Mutating an antibody Fv against a Kingella helix-turn-helix protein

The target is a DNA-binding helix-turn-helix protein from Kingella, possibly a single domain of it: MTTPTPPTPKQPRATKNKTTLSAQQRSAFRNQILRELWQGKLTQGQALKRLRIEMLGLKQAQFAKLVGISLPSLSNVENDRVVSVELINKAFKPFGVALSLVPMRFDEMEAMF

The starting antibody Fv: VH: QVQLQESGPGLVKPSETLSLTCTVSGFSLSFDFWHWVRQAPGKGLEWLGVILQNFFTHYNTPFTSRLTISVDTSKNQFSLKLSSVTAADTAVYYCARELRMVMDHWGQGTLVTVSS VL: EIVLTQSPDFQSVTPKEKVTITCRASQSIDDDLHWYQQKPDQSPKLLIKHISTLHSGIPSRFSGSGSGTDFTLTINSLEAEDAATYYCQQADITGNTFGQGTKLEIK

Modelled complex:
């Protein structure tokens, strides 16, 4: 199995950008952003900003209303400032992911499967 | 191609529940906002409510006690139920997709008449 | 809740004339103000999004402008096919409002 190395993703566009993606393109895009997050190529804040803009096309204020957090809290999450796990989980909930604890040792991680 | 098609009974008796389904083809329901809008004969457009997957719903204030919008992702459908209908609920009902705050795709509409 | 009031309710117009339709919001709104066209017995069709951006395939004779509480749809040289009802719409995560509509007829 070949592992393609995609080019550096395009920077997220401003809140007034009106980019439209097909259903298939959106699903693949979400998965690619999450993959880059897991690979350490994106921070949590960078990933959230990309998902907010490219998946939903929402301004920060609109997204904050959607997920039920304050605009300053969303800004803190997107800029990788120290915030609670609760805030991170609220922000990522529309995308179907949440923070969890995982074993640091490979043999303990493998035993779980 | 995204296509939306409303379906359901065209005639509903007063006090009963109006039930409609929007079938979406050529596009997944995921990550878009899905709306119901209605238009009484000779009148303007009236927004009813919106759903985003099983995460978020919001209803126009006059309908909060009577309206339920739900989604069935396995059938790529979303639905409307409006309880306790009266003649004032007679209208053409449209489903619509919202992308980036804009309703860019609409179904063809289905007339529902509330009559004894 | 934001109320959108359109003006005029009805206008009979001659082809090639310039037509202006206004939409007034009860509160200041940002840029999520959109315009739809609805011809008889048809579904609404997106015309202009975010105040002034033409939707794909919409003729350049249509334009939108405004800010705050006052918004305008302009048809620079009316054509017979533009006979329709026009609606402005304000969009928000927690609510949507349509104007009452403006019907244009051809003389």
């Amino acid at each position: 199995m070949t592992t393609p190395t995609p080019p550096t993703p395009k920077q997220p566009r401003a809140t007034k950008n009106k980019t439209t993606l097909s259903a298939q393109q959106r699903s693949a895009f979400r998965n690619q952003i999450l993959r880059e997050l897991w690979q350490g190529k994106l921070t949590q804040g960078q990933a959230l900003k990309r998902l907010r803009i490219e998946m939903l096309g929402l301004k920060q204020a609109q997204f904050a209303k959607l997920v039920g957090i304050s605009l300053p809290s969303l800004s803190n999450v997107e800029n990788d400032r120290v915030v609670s796990v609760e805030l991170i989980n609220k922000a990522f909930k529309p995308f179907g992911v949440a923070l969890s604890l995982v074993p640091m040792r490979f043999d303990e991680m493998e035993a779980m499967f | 191609q995204v296509q939306l098609q409303e379906s359901g009974p065209g005639l509903v008796k007063p006090s009963e529940t109006l039930s409609l389904t929007c079938t979406v083809s050529g596009f997944s329901l995921s990550f878009d906002f899905w709306h119901w809008v209605r238009q009484a004969p000779g009148k303007g457009l009236e927004w009813l409510g919106v759903i985003l997957q099983n995460f978020f719903t919001h209803y126009n204030t006059p309908f909060t006690s009577r309206l339920t919008i739900s989604v069935d992702t396995s059938k790529n459908q979303f639905s409307l139920k409006l309880s306790s209908v009266t003649a004032a609920d007679t209208a053409v009902y449209y489903c619509a997709r919202e992308l980036r705050m804009v309703m860019d795709h609409w179904g063809q509409g289905t007339l529902v008449t509330v009559s004894s | 809740e934001i109320v959108l009031t359109q003006s005029p309710d009805f206008q009979s117009v001659t082809p090639k004339e310039k037509v202006t339709i206004t939409c007034r919001a009860s509160q200041s709104i940002d840029d999520d103000l959109h315009w739809y066209q609805q011809k008889p017995d048809q579904s609404p069709k997106l015309l202009i999004k975010h105040i002034s951006t033409l939707h794909s395939g919409i003729p350049s004779r249509f334009s939108g402008s405004g800010s705050g509480t006052d918004f305008t749809l302009t048809i620079n040289s009316l054509e017979a096919e533009d006979a329709a009802t026009y609606y402005c719409q304000q969009a928000d995560i927690t609510g949507n409002t349509f104007g009452q509509g403006t019907k244009l007829e051809i003389k």

Numbering is sequential along each chain, not by an antibody scheme. Binder residues are marked VH or VL, and unmarked residues belong to the target. The largely helical site combines hydrophobic side chains (Met55, Leu58, Leu66, Pro94, Phe95) with basic ones (Arg26, Lys59, Lys65, Lys93). Initially, VH covers most of the hydrophobic surface, while VL aspartates face Lys59 and Lys65.

Every structure and outcome here is a computed view of the interface, not a laboratory measurement. Each trial mutates the best design so far, called the template, and is compared with it.

What does VH F31W + VH F55E + VL G95S do to the starting design? It is expected to help, and becomes the template. VH Trp31 keeps the phenylalanine's backbone hydrogen bond to Arg26 and its contacts with Arg30, Met55 and Phe95, adding packing against Arg26 and a hydrogen bond to Ser27. VH Glu55 gives up Leu66, Val67 and Pro94 and only grazes Lys93, but VH Phe56 picks up Lys93 and Pro94. VL residue 95 makes no stable contact either way. The larger, hydrogen-bonding indole plausibly contributes, though no mutation is isolated.

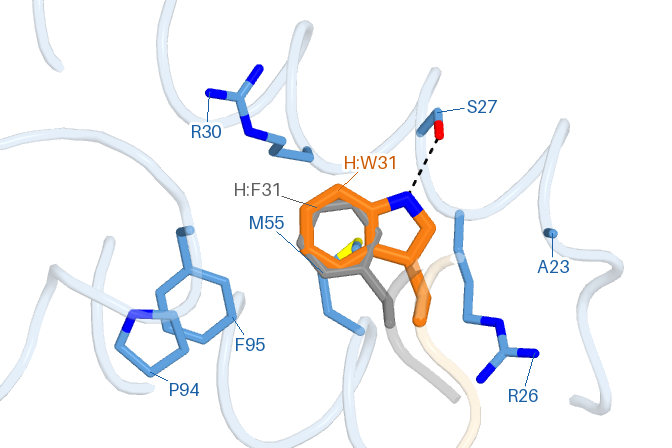
VH F31W, with the old side chain gray, the new one orange, and target residues including Arg26, Ser27 and Met55 blue. In every panel, a dashed line is a polar contact in that particular model; the text counts only contacts that most of the models share.

How does VH D32Q + VH E55G + VH L99W fare? The modelled interaction gets much weaker, so the template stays. VH Gln32 loses the aspartate's salt bridge to Arg26, and VH Gly55 loses a marginal contact with Lys93. VH Trp99 lies against Met55, Leu56 and Gly57, whereas the leucine met Thr20, and the binder shifts. Lost charge pairing and added bulk are both possible causes.

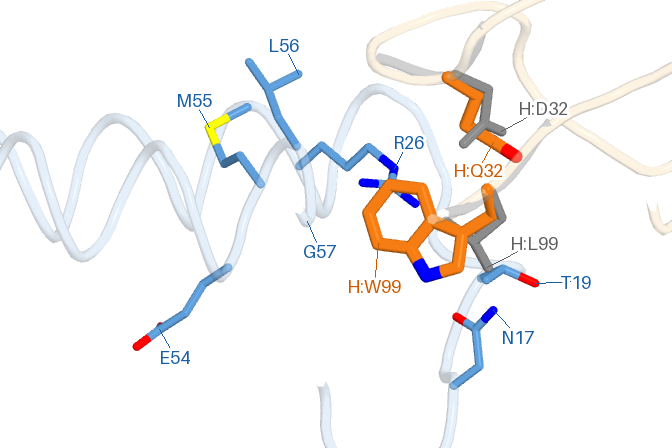
VH L99W + VH D32Q near Arg26, Met55 and Leu56, with the old binder laid onto the new pose.

Does VH F56Y make a difference? The prediction hardly moves, and the mutation is not kept. Tyrosine retains Leu66, Val67 and Pro94, while the Lys93 contact passes to VH Glu55. Either ring seems able to cover this patch.

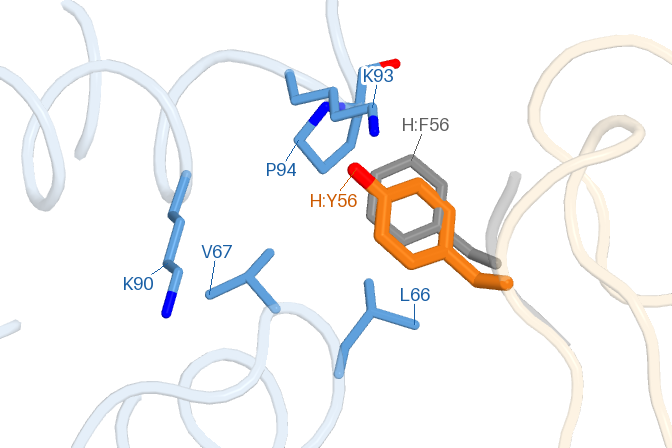
VH F56Y beside Leu66, Val67, Lys93 and Pro94.

What about VH E55Y + VL I93F? The calculation strongly disfavors the pair, which is dropped. VH Tyr55 rests on Pro94 instead of brushing Lys93, and VH Phe56 loses both. VL Phe93 keeps Leu58 and Gln62 but lacks the isoleucine's contacts with Lys65 and Leu66. Either new ring may disrupt more packing than it supplies.

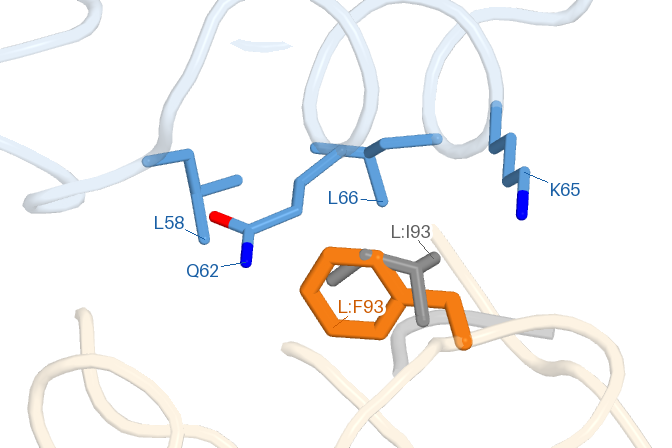
VL I93F with Leu58, Gln62, Lys65 and Leu66.

What follows from VH W31D? It is expected to hurt, so tryptophan stays. Aspartate only skims Ala23, Arg26, Ser27 and Met55, without the earlier hydrogen bonds or the packing against Arg30 and Phe95. Despite the nearby arginines, a broad ring apparently suits this spot better than a small acid.

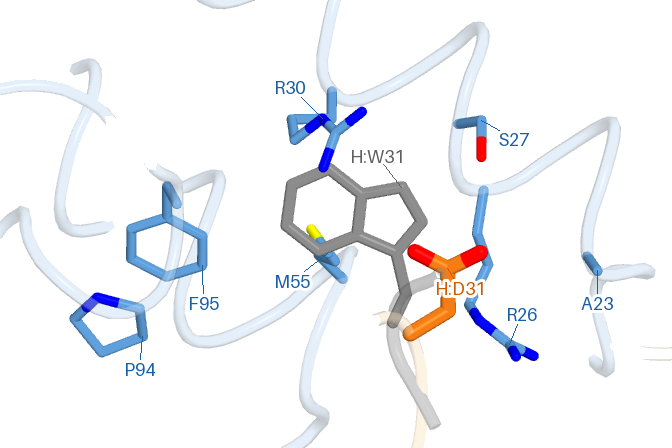
VH W31D among Arg26, Ser27, Arg30, Met55 and Phe95.

How does VH F33N + VL D32I + VL H50F compare? It is expected to be a far weaker binder and is discarded. In the template, VH Phe33 covers Leu58 and Leu66, VL Asp32 pairs with Lys59 and hydrogen-bonds to Gln62, and VL His50 meets Thr15. The variant cannot be placed reliably, so its contacts are unknown. Removing either the ring or the charge could be costly.

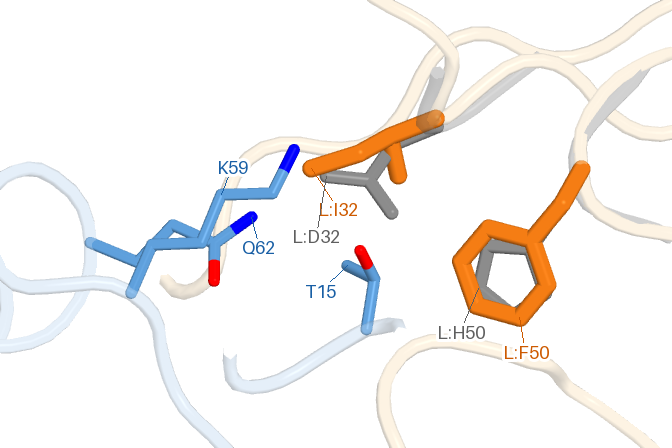
VL D32I + VL H50F near Thr15, Lys59 and Gln62, with the variant laid onto the earlier pose.

What happens with VH L52F? The modelled interaction gets stronger, and the mutation joins the template. Leucine here touches Leu56, while phenylalanine reaches Leu66 as well. The larger ring probably fills the space between these hydrophobic side chains more completely.

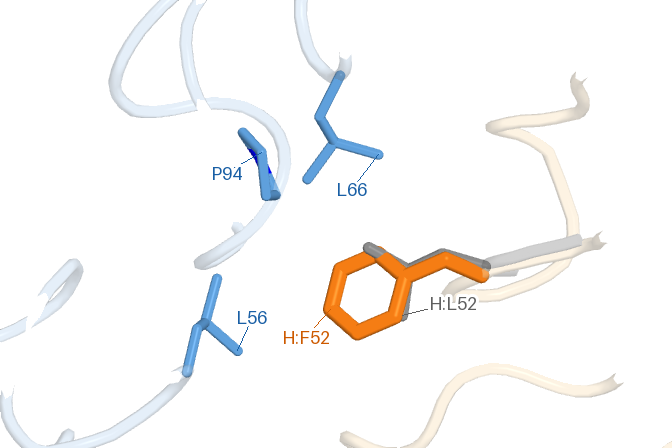
VH L52F near Leu56, Leu66 and Pro94, with the old binder laid onto the new pose.

Where does VH F33N + VL A91Q + VL I93Y lead? It is heavily disfavored by the calculation, and the template stands. Beforehand, VH Phe33 touches Leu66, VL Ile93 lies against Leu58, Gln62, Lys65 and Leu66, and VL Ala91 has no lasting contact. No dependable arrangement emerges afterward. Both variants carrying VH F33N end this way, which suggests that the ring matters, although neither tests it alone.

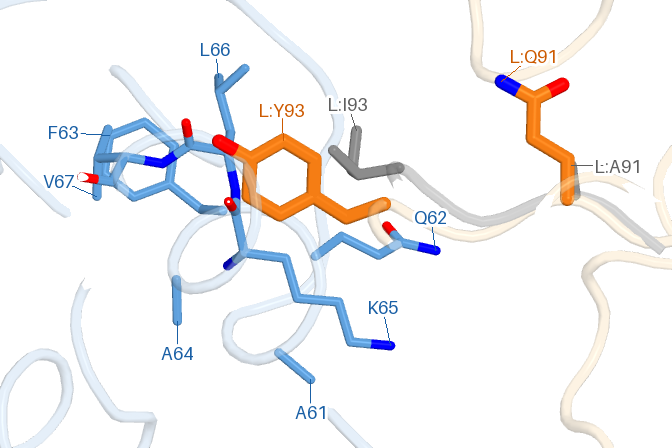
VL I93Y + VL A91Q near Gln62, Lys65 and Leu66, with the variant laid onto the earlier pose.

What is the effect of VL D31Y? A weaker binder is expected, so aspartate remains. Its salt bridges to Arg13 and Lys59 give way to a glancing tyrosine contact with Lys59. VL Asp32 also loses its bridge to that lysine, and VH Trp31 loses Arg30. This basic patch appears to reward negative charge over aromatic surface.

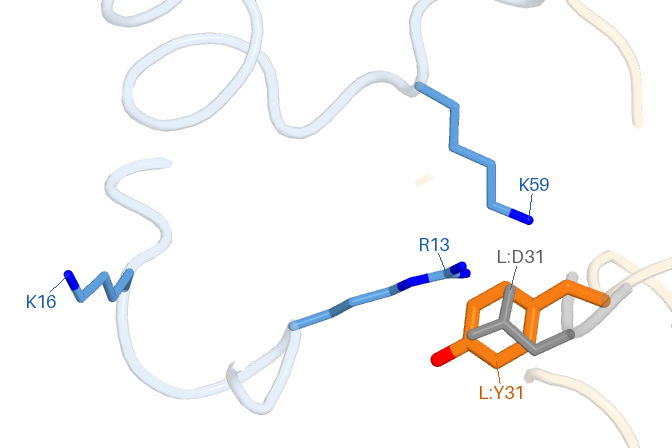
VL D31Y with Arg13, Lys16 and Lys59.

Does VL S28L matter? The computed result is about the same, and serine is retained. Neither side chain steadily contacts the target, so the added hydrophobic surface presumably goes unused.

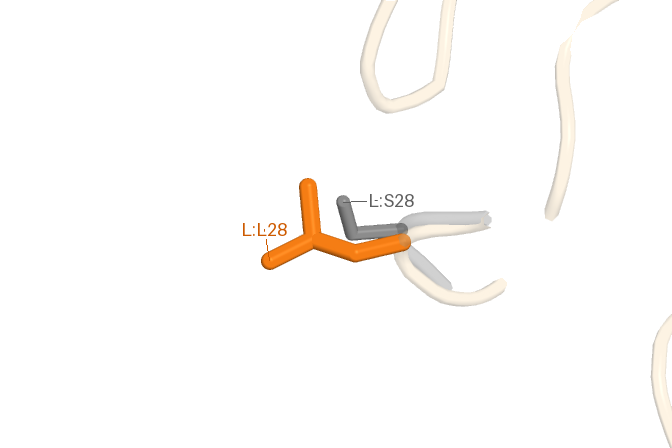
VL S28L, with the old binder laid onto the new pose and no target residue close enough to draw.

How does the template respond to VH F52G + VL I93L? The pair is expected to hurt badly and is set aside. Glycine removes the ring spanning Leu56 and Leu66, while VL Leu93 holds Gln62 and Leu66 but lets go of Leu58 and Lys65. A salt bridge from VH Glu55 to Lys93 also disappears. Thinner hydrophobic packing is a likely cause, though the mutations' shares cannot be separated.

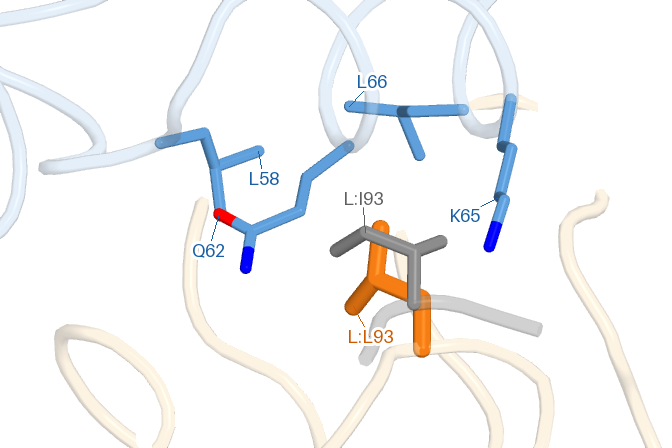
VL I93L beside Leu58, Gln62, Lys65 and Leu66.

What comes of VH S30M + VH F52Q? The modelled interaction weakens, and neither is adopted. VH Met30, like serine, only brushes Ala23 and Arg26. VH Gln52 loses Leu66 and scarcely reaches Leu56, and VH Trp31 loses its backbone hydrogen bond to Arg26. This fits a preference for a hydrophobic ring at VH position 52, without excluding an effect of the methionine.

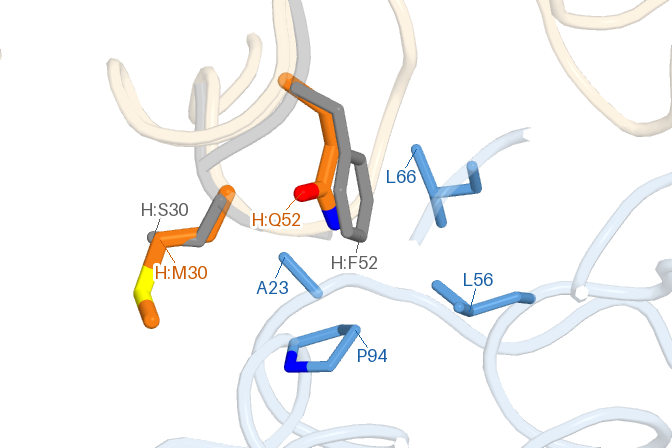
VH F52Q + VH S30M with Ala23, Leu56, Leu66 and Pro94.

How does VH F56Y + VH H58F turn out? It is favored by the calculation and becomes the template. VH Phe58 sits against Leu66, where histidine only grazed Lys65 and Leu66. VH Tyr56 keeps Leu66 and Pro94 but drops Val67 and Lys93, and VH Gln53 now packs against Pro94 and hydrogen-bonds to its backbone. Since VH F56Y alone is neutral on an earlier template, better coverage of Leu66 by VH Phe58 is a reasonable inference, but the two may cooperate.

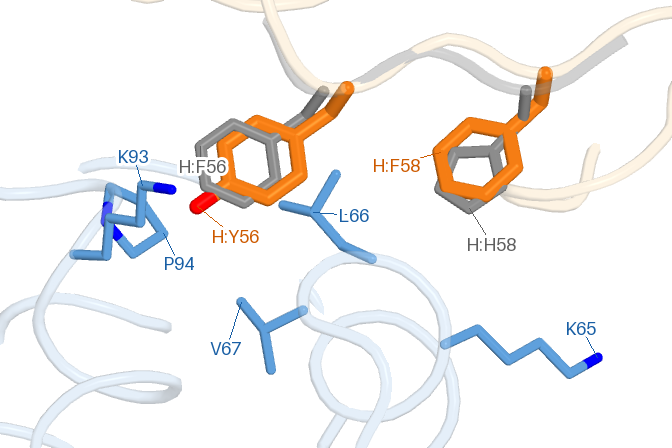
VH F56Y + VH H58F near Lys65, Leu66 and Pro94.

What does VL T94S do? It leaves the prediction essentially level and is not carried forward. Threonine rests against Lys65, whereas serine, a methyl group smaller, hardly reaches it. That contact seems to contribute little.

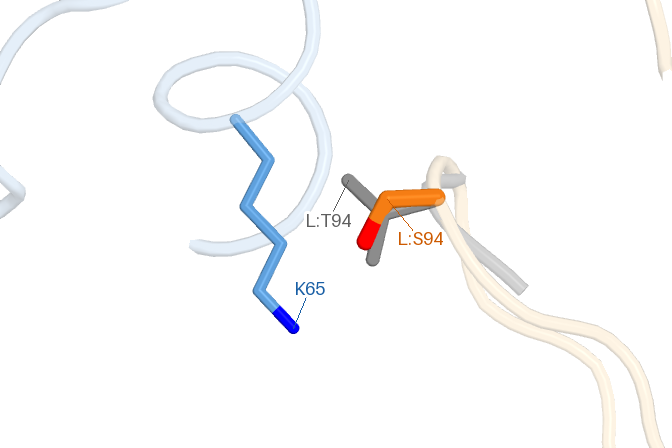
VL T94S beside Lys65.

And VL I93V? Predicted binding is much the same, so the template keeps isoleucine. Valine loses Lys65 but retains Leu58, Gln62 and Leu66, perhaps because it shares isoleucine's beta-branched shape.

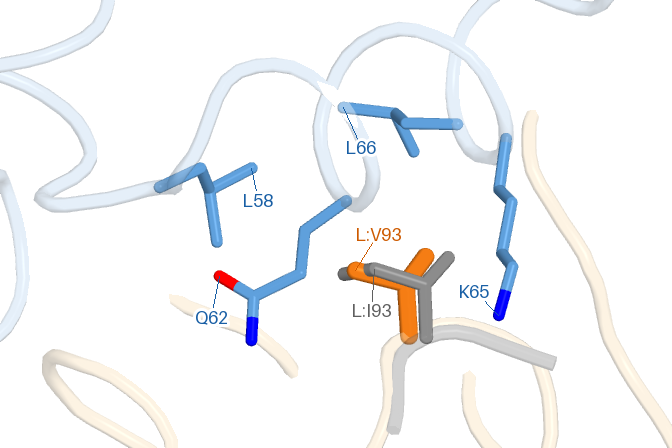
VL I93V with Leu58, Gln62, Lys65 and Leu66.

What if they are combined as VL I93V + VL T94S? The calculation shows no clear preference, and the template is unchanged. VL Val93 keeps Gln62 and Leu66 but loses Leu58 and Lys65, and VL Ser94 only skims Lys65. The contacts do not explain why these losses cost so little.

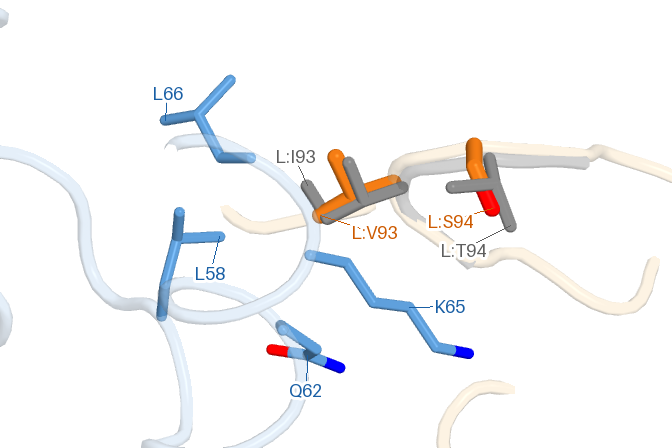
VL I93V + VL T94S near Leu58, Gln62, Lys65 and Leu66.

The best design comes from trial 13 and is expected to be a much stronger binder than the start. It carries VH F31W + VH L52F + VH F55E + VH F56Y + VH H58F + VL G95S.

Its sequence: VH: QVQLQESGPGLVKPSETLSLTCTVSGFSLSWDFWHWVRQAPGKGLEWLGVIFQNEYTFYNTPFTSRLTISVDTSKNQFSLKLSSVTAADTAVYYCARELRMVMDHWGQGTLVTVSS VL: EIVLTQSPDFQSVTPKEKVTITCRASQSIDDDLHWYQQKPDQSPKLLIKHISTLHSGIPSRFSGSGSGTDFTLTINSLEAEDAATYYCQQADITSNTFGQGTKLEIK

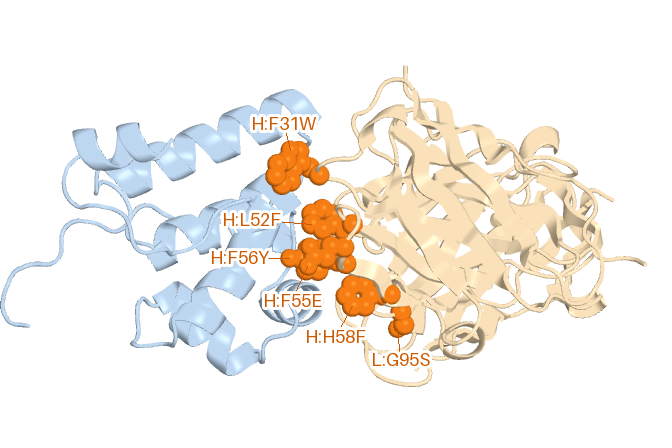
The whole final complex, with the target pale blue, the binder pale orange and side chains that differ from the start as orange spheres.

Against this target, the predictions favor an aromatic cluster around Leu66, supplied by VH Phe33, VH Phe52, VH Phe58 and either phenylalanine or tyrosine at VH position 56. They also favor a large ring at VH position 31, where tryptophan spans Arg26, Arg30, Met55 and Phe95, and a compact, beta-branched isoleucine or valine at VL position 93. Acids complete the modelled interface: VH Asp32 pairs with Arg26, VH Glu55 with Lys93, the VL aspartates at 30 to 32 with Lys59, and VL Asp92 with Lys65.

The predictions argue against trading the ring at VH position 31 for aspartate, or the aspartate at VL position 31 for tyrosine. Less certainly, because the mutations come in groups, they disfavor small or polar replacements at VH positions 33 and 52, loss of the acid at position 32 of either chain, and bulky aromatics at VL position 93 or VH position 99.